How can a binder grip a surface where acidic side chains lie among nonpolar ones? Covering the nonpolar patches also draws water away from nearby charges, which then need new partners. This is the problem posed by a largely helical site on a DUF6415 family natural product biosynthesis protein from Streptomyces.

The target sequence: MTTAPGTVPRWVPKHDAAALADILAKAKAWQPLVIAGIFEDLDLALESPQPPPVEDLTALIGRLREHFRRLRDIAVSDPKFPPSDELEAVIKQGTPLYEAETPAGYRSALGLARRLAYAVHDLLDELITTLQDTE

The starting binder, a nanobody (VHH): QVQLQESGGGVVGPGGSLRLACAFSGRTLGLLGIAWFRQTPGEERDFVAAIRLAVGLTSYGDFVEGRFTITRDNAKNTVNLQMNFLKPEDTADYYCAAKNYRSIGGEYDYWGQGTQVTVSS

Predicted structure:
């Protein structure tokens, strides 16, 4: 009888912030503390059933926009090595969220923050995947 | 915590079709992606297909060659893998896996128990 081999058991992060910063340094956009800030802001938007207070939400949206911009700039930094189709697709999908004005209503602004958080994650994940493949 | 359950595996002849489903539940707000992997005994897992849940972007392993399609069921927390033109080398245990927003690169945080696909002549 063929048995299924073991599965990856529990949550085990593959990369900490220092490891991700080292990967990104090879793309000449090295800023190690920015990566830790990205995960902190993803936690604020996505981790808690208790979402951020209204006074913090506008600042969170601003930081998520900045994270997106920085990652996008890394992705397009060298015209001799254009982004992959996949990386281009995640940039294109996130750009309307990056450009959107912050809505006045709390729930609409929280929705924007969460969509920005997804866009930031997808861009970071695809960018790291691309950089690891070019080594 | 996220729970994944695969279904739809079975036995089919060469050239046949199967549709696998991955139902996910639990704390899903921070889930960004679902993927399918396959494994034969004694071998490493092969990447089959992935979908980014927010944007719907899909990717496939090279061996898929257009034969498989990954989709999300908008009505459910379910991701499906439509597998057409099956070959004997597609015989494997098929696993779904889920990526949390903290996972970057090729890592997946949650895994199902698998469903067997057997393609026999």
């Amino acid at each position: 009888m063929t048995t299924a081999p073991g599965t990856v058991p529990r949550w085990v992060p593959k990369h900490d912030a220092a490891a991700l910063a080292d990967i990104l340094a090879k793309a000449k956009a090295w800023q190690p503390l920015v990566i830790a800030g990205i995960f902190e802001d993803l936690d604020l938007a996505l981790e808690s059933p208790q979402p951020p207070p209204v006074e913090d939400l506008t600042a969170l949206i601003g930081r998520l926009r900045e994270h997106f911009r920085r990652l996008r700039d890394i992705a397009v930094s060298d015209p001799k090595f254009p982004p992959s189709d996949e990386l281009e697709a995640v940039i294109k999908q996130g750009t309307p969220l990056y450009e959107a004005e912050t809505p006045a209503g709390y729930r609409s602004a929280l929705g924007l923050a969460r969509r920005l958080a997804y866009a930031v994650h997808d861009l970071l994940d695809e960018l790291i995947t691309t950089l690891q493949d070019t080594e | 915590q996220v729970q994944l359950q695969e279904s739809g595996g079975g036995v089919v002849g060469p050239g046949g079709s199967l549709r696998l489903a991955c139902a996910f539940s639990g704390r899903t707000l921070g889930l960004l992606g679902i993927a399918w992997f396959r494994q034969t005994p004694g071998e490493e897992r092969d990447f089959v297909a992935a979908i980014r849940l927010a944007v719907g972007l899909t990717s496939y392993g090279d061996f898929v060659e257009g034969r498989f399609t990954i989709t999300r069921d908008n009505a459910k927390n379910t991701v499906n893998l439509q597998m057409n033109f099956l070959k004997p080398e597609d015989t494997a245990d098929y696993y779904c896996a889920a990526k949390n927003y903290r996972s970057i690169g090729g890592e997946y945080d949650y895994w199902g128990q698998g469903t067997q696909v057997t393609v026999s002549s």

Numbering runs sequentially along each chain, without an antibody scheme. All structures and shifts in binding here come from computation, not experiment. Each step makes replacements in the best design so far and is compared with it.

Problem: What does L32→S/E107→Q, in CDR1 and CDR3, do to the starting binder?

Solution: The pair is computed to be favorable and is carried forward. L32 lies against target Y118 and H121, whereas serine gives up Y118 and adds a hydrogen bond to H121. Q107 only grazes target K14, which E107 rests against. The pose shifts, and the backbone hydrogen bond to target Y118 passes from binder L29 to G30. This step alone cannot divide the credit.

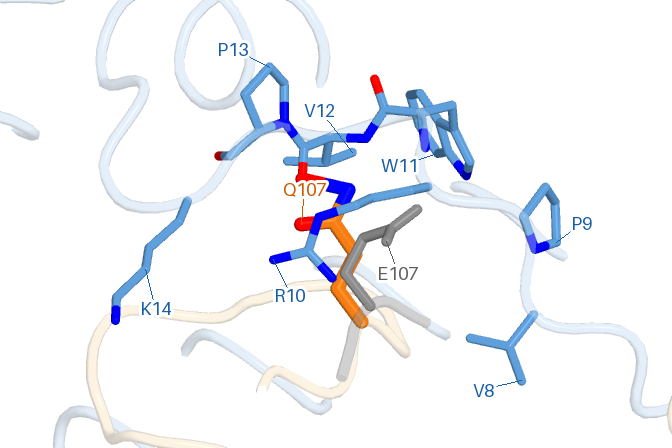
E107→Q beside target residues V8 to K14, with the old side chain gray, the new one orange and the target's residues blue. Each close-up shows one of several predicted models, with close polar atoms joined by dashes; a bond that most other predictions lack is treated as absent in the text.

Problem: How does T28→I/L31→F in CDR1 fare?

Solution: It is computed to be strongly unfavorable and is dropped. Both original residues just brush target Y118. I28 does likewise, while F31 gains a backbone hydrogen bond to it. However, the binder moves and its R27 loses a hydrogen bond to the backbone of target E47, so the added bulk may unseat the loop.

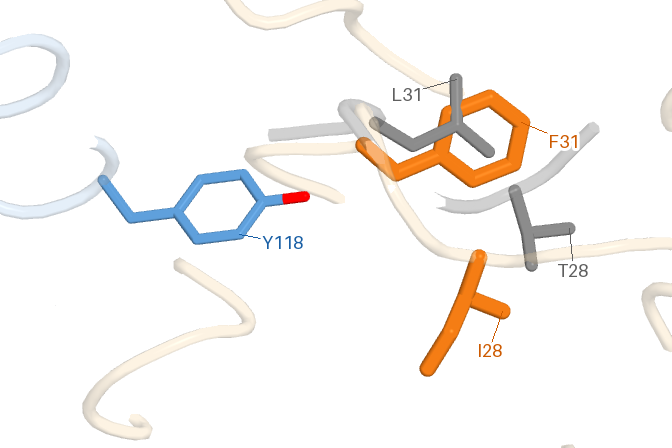
T28→I/L31→F near target Y118.

Problem: What follows from Y101→K in CDR3?

Solution: Lysine is computed to be highly unfavorable, so tyrosine stays. Y101 nestles against target L42, D43, L46 and H121, hydrogen bonding to D43 and, through its backbone, to H121. The variant cannot be placed reliably. A positive charge might seem suited to D43, but a flexible chain probably cannot stand in for the broad ring.

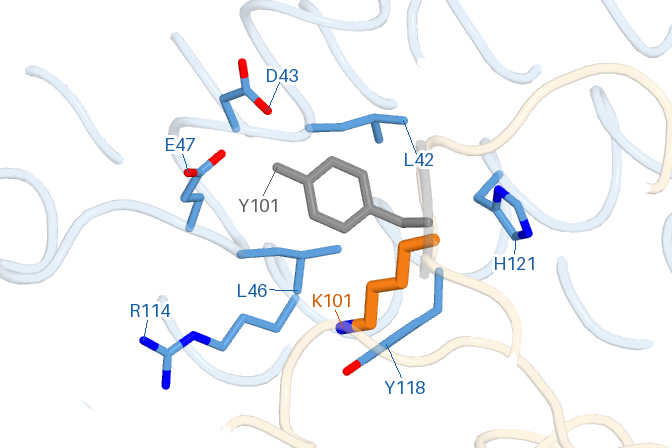
Y101→K laid onto the earlier pose, among target L42, D43, L46, E47 and H121.

Problem: What happens with S32→L, which restores the original CDR1 residue?

Solution: The reversal is computed to be unfavorable, and serine remains. Leucine regains contact with target Y118 but forfeits the hydrogen bond to H121, although binder S103 gains one through its backbone. This isolates position 32 and suggests that a small polar group suits the histidine better than extra nonpolar surface.

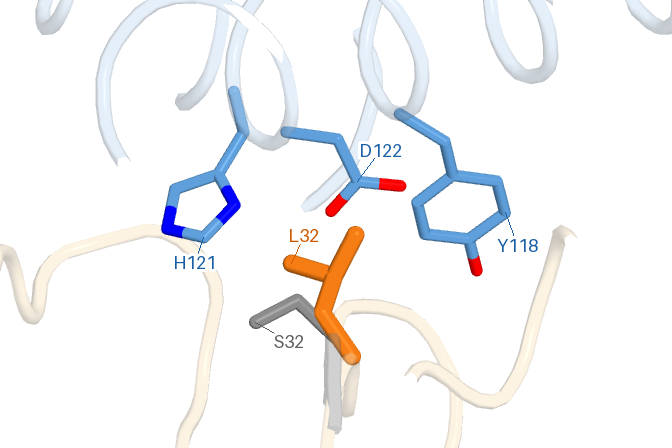
S32→L beside target Y118, H121 and D122.

Problem: What is the effect of V55→Y/G105→P, in CDR2 and CDR3?

Solution: Computed to be very unfavorable, the pair is discarded. V55 touches target Q93, and the G105 backbone hydrogen bonds to target D125. The variant has no dependable pose. Proline restricts the backbone and lacks an amide hydrogen, while tyrosine needs more room than valine, so either could be responsible.

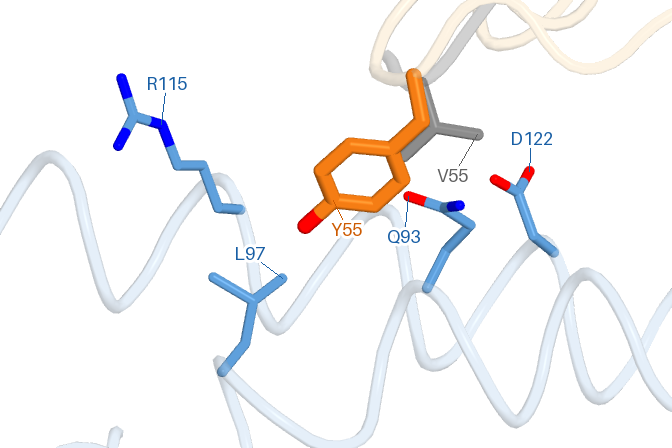
V55→Y laid onto the earlier pose, near target Q93, L97, R115 and D122.

Problem: How does the design respond to L29→S/G105→R, in CDR1 and CDR3?

Solution: The result is computed to be strongly unfavorable, and neither is kept. Serine largely surrenders the packing of L29 against target L46 and R114. R105 retains the backbone bond to target D125, reaches T129 and forms a salt bridge with D133. Yet the pose changes: binder I104 leaves target F39 and L124, and binder R102 loses its salt bridge to target E47. These losses appear to outweigh the gains.

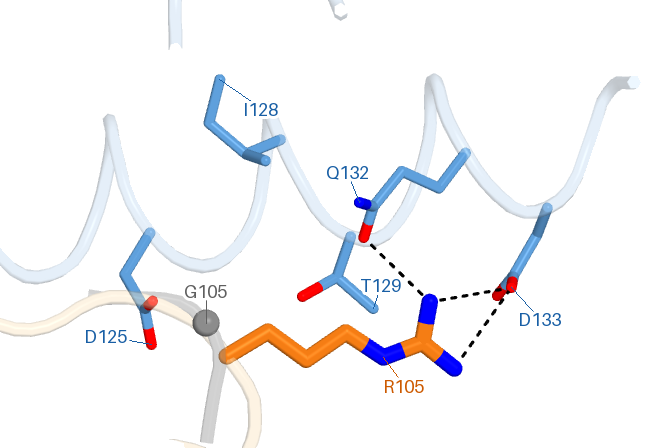
G105→R with target D125, I128, T129, Q132 and D133.

Problem: What does L31→F do by itself?

Solution: Alone it is computed to be unfavorable, so leucine stays. Either side chain scarcely meets target Y118, but the binder shifts, separating its L29 from target R114 and its R102 from target E47. The cost seems indirect. The larger penalty of the earlier pair suggests that T28→I adds harm there.

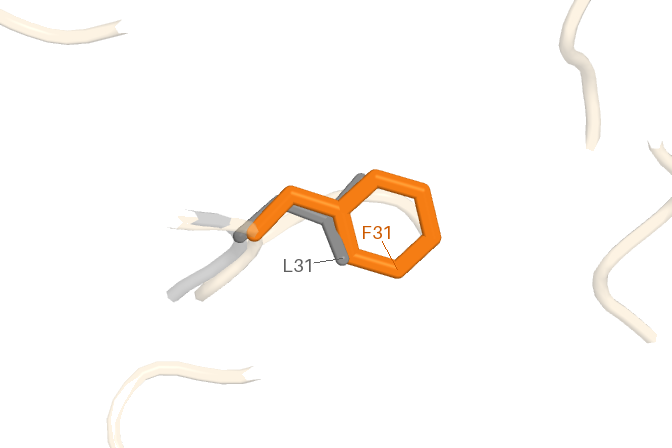
L31→F, with no target residue close enough to draw.

Problem: What comes of I104→V in CDR3?

Solution: Valine is computed to be favorable and joins the best design so far. I104 sits against target L20, F39, L124, D125 and I128. One carbon smaller, valine keeps only L20, L124 and D125, and binder R102 loses its salt bridge to target E47 as the pose adjusts. The contacts do not explain the gain.

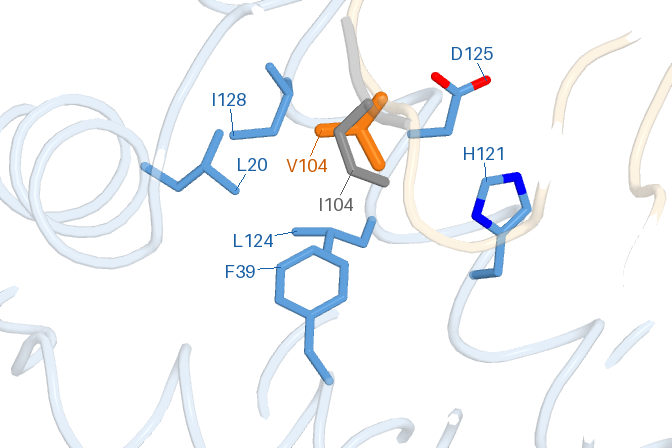
I104→V among target L20, F39, L124, D125 and I128.

Problem: Where does S32→I/R52→F, in CDR1 and CDR2, lead?

Solution: This step is computed to be highly unfavorable and is set aside. S32 hydrogen bonds to target H121, and R52 forms salt bridges with target D122, D125 and E126. No trustworthy pose emerges, plausibly because neither nonpolar side chain can supply those interactions.

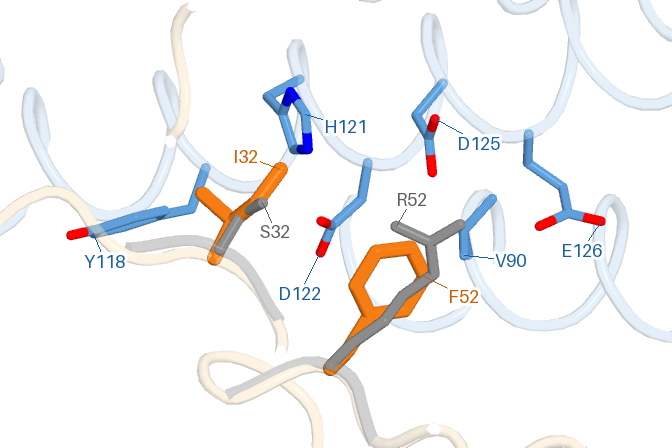
S32→I/R52→F laid onto the earlier pose, near target H121, D122, D125 and E126.

Problem: How does L57→R in CDR2 compare?

Solution: Arginine is computed to be very unfavorable, and leucine is retained. L57 covers target A89, V90 and Q93. Arginine gains a salt bridge with target E86 but loses V90, and the shifted binder's framework W111 parts from target V8. The new charge pair apparently fails to repay the lost packing.

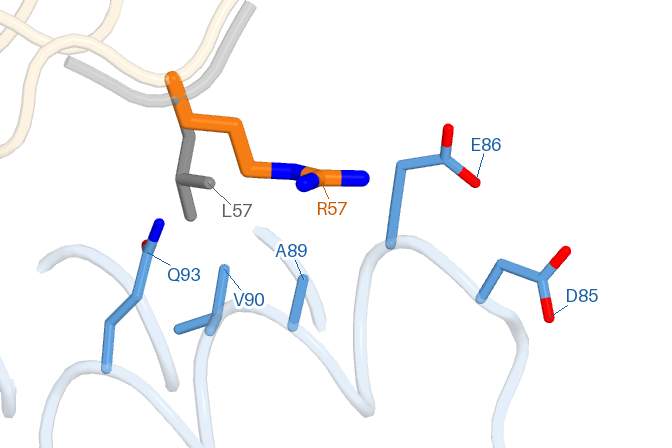
L57→R beside target E86, A89, V90 and Q93.

Problem: What results from R52→M/S103→G, in CDR2 and CDR3?

Solution: Together they are computed to be strongly unfavorable and are left behind. Methionine preserves contact with target V90 and D122 but loses arginine's salt bridges. Position 103 hardly engages the target either way. The pose moves, taking binder L57 off target V90 and Q93, and binder W111 off target V8. Lost charge pairing is a likely cause, though glycine may also loosen CDR3.

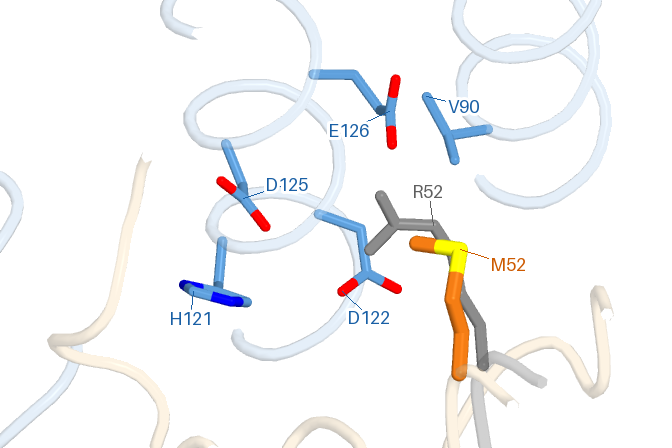
R52→M with target V90, D122, D125 and E126.

Problem: What about L57→N/V104→F, in CDR2 and CDR3?

Solution: The combination is computed to be highly unfavorable and is not adopted. Asparagine merely skims the patch that leucine covers. F104 reaches target F39 and H121 but loses L20, while binder R52 trades packing against target V90 for D125 and E126. Poorer coverage at 57, excess bulk at 104, or both may be at fault.

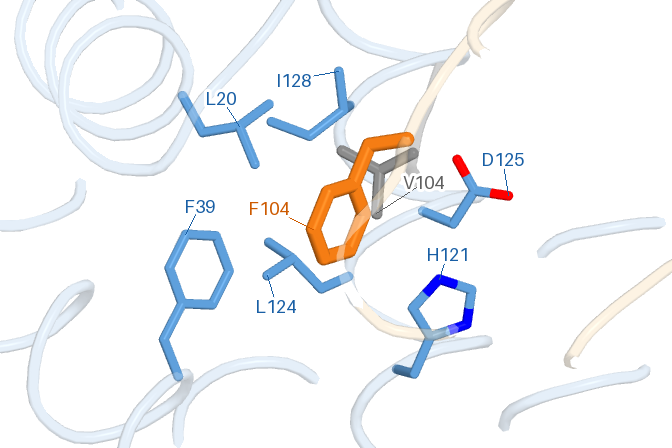
V104→F among target L20, F39, H121, L124 and D125.

Problem: What does V55→T do in CDR2?

Solution: It is computed to be about neutral, and valine stays. Threonine has a similar shape and likewise rests on target Q93. The pose shifts, parting binder V104 from target L20 and binder W111 from target V8, without a clear net cost.

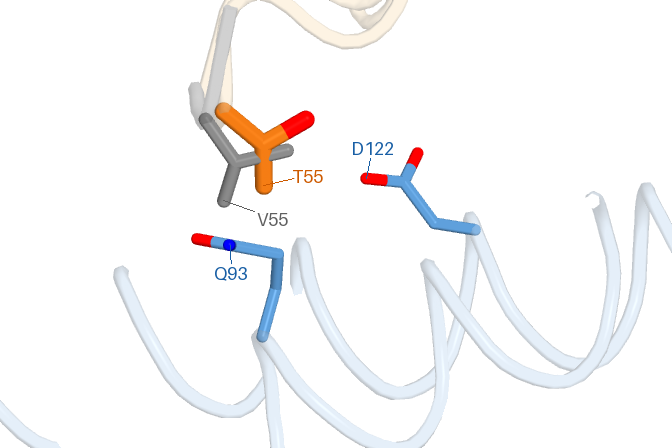
V55→T near target Q93 and D122.

Problem: How does Q107→K in CDR3 turn out?

Solution: Predicted binding is essentially unchanged, so glutamine remains. In the best design so far, Q107 leans on target K14, whereas lysine finds no lasting partner. That contact seems to contribute little.

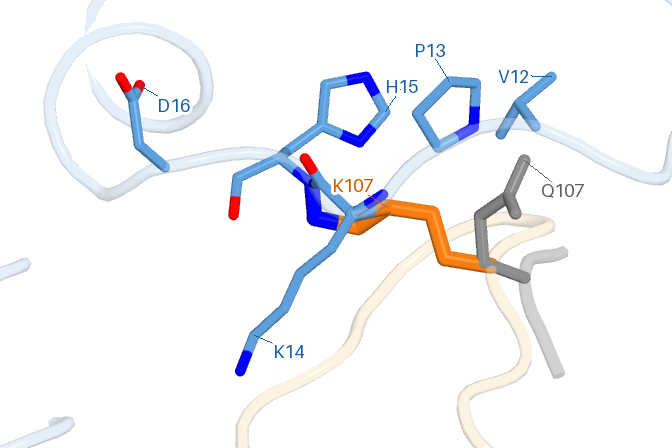
Q107→K beside target residues V12 to D16.

Problem: What is the outcome of L57→W in CDR2?

Solution: Tryptophan is computed to be very unfavorable and is rejected. It touches target A89 but loses leucine's contacts with V90 and Q93. With the arginine and asparagine variants, this suggests that shape matters here as well as nonpolar character.

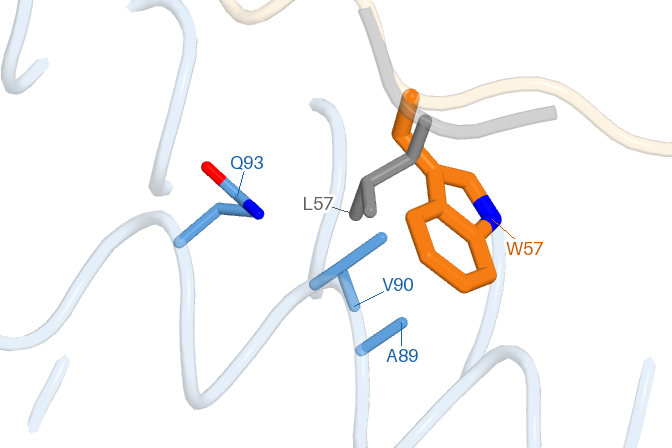
L57→W with target A89, V90 and Q93.

Problem: What does Y101→R bring to CDR3?

Solution: The replacement is computed to be strongly unfavorable, leaving tyrosine in place. Y101 here contacts target L42, L46 and H121 and hydrogen bonds to D43 and E47. As with lysine, no reliable pose is found, implying that positive charge cannot substitute for a ring bearing a hydroxyl.

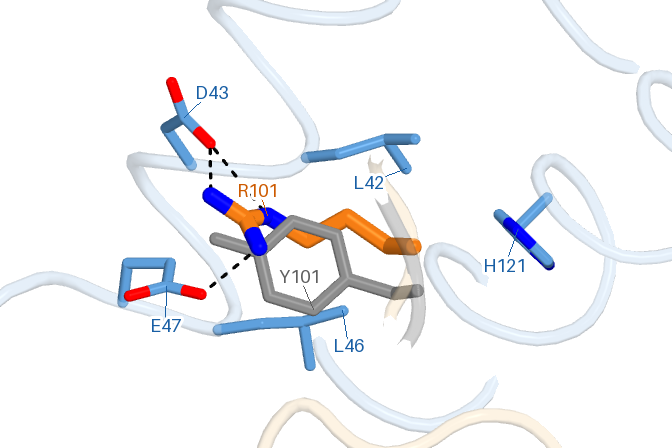
Y101→R laid onto the earlier pose, among target L42, D43, L46, E47 and H121.

The best design overall carries L32→S/I104→V/E107→Q. It is computed to be far more favorable than the start, with moderate confidence in the modelled interface.

Its sequence: QVQLQESGGGVVGPGGSLRLACAFSGRTLGLSGIAWFRQTPGEERDFVAAIRLAVGLTSYGDFVEGRFTITRDNAKNTVNLQMNFLKPEDTADYYCAAKNYRSVGGQYDYWGQGTQVTVSS

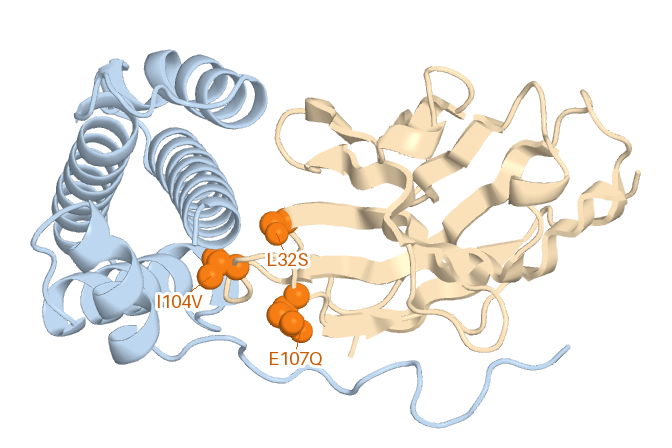
The final complex, with the target pale blue, the binder pale orange and the side chains that differ from the start as orange spheres.

For this target, the predictions favor a binder with tyrosine at 101, spanning nonpolar and acidic neighbors, and leucine at 57, covering target A89, V90 and Q93. They prefer serine to leucine at 32, beside target H121, and valine to isoleucine at 104, against target L20 and L124. They also support keeping binder R52 at the acidic cluster, L29 for packing and G105 for its backbone, though that evidence comes only from paired replacements. Binder positions 55 and 107 tolerate threonine and lysine, respectively. The predictions argue against a positive charge at 101, large side chains at 57, phenylalanine at 31, and trading well-fitted packing for a new salt bridge.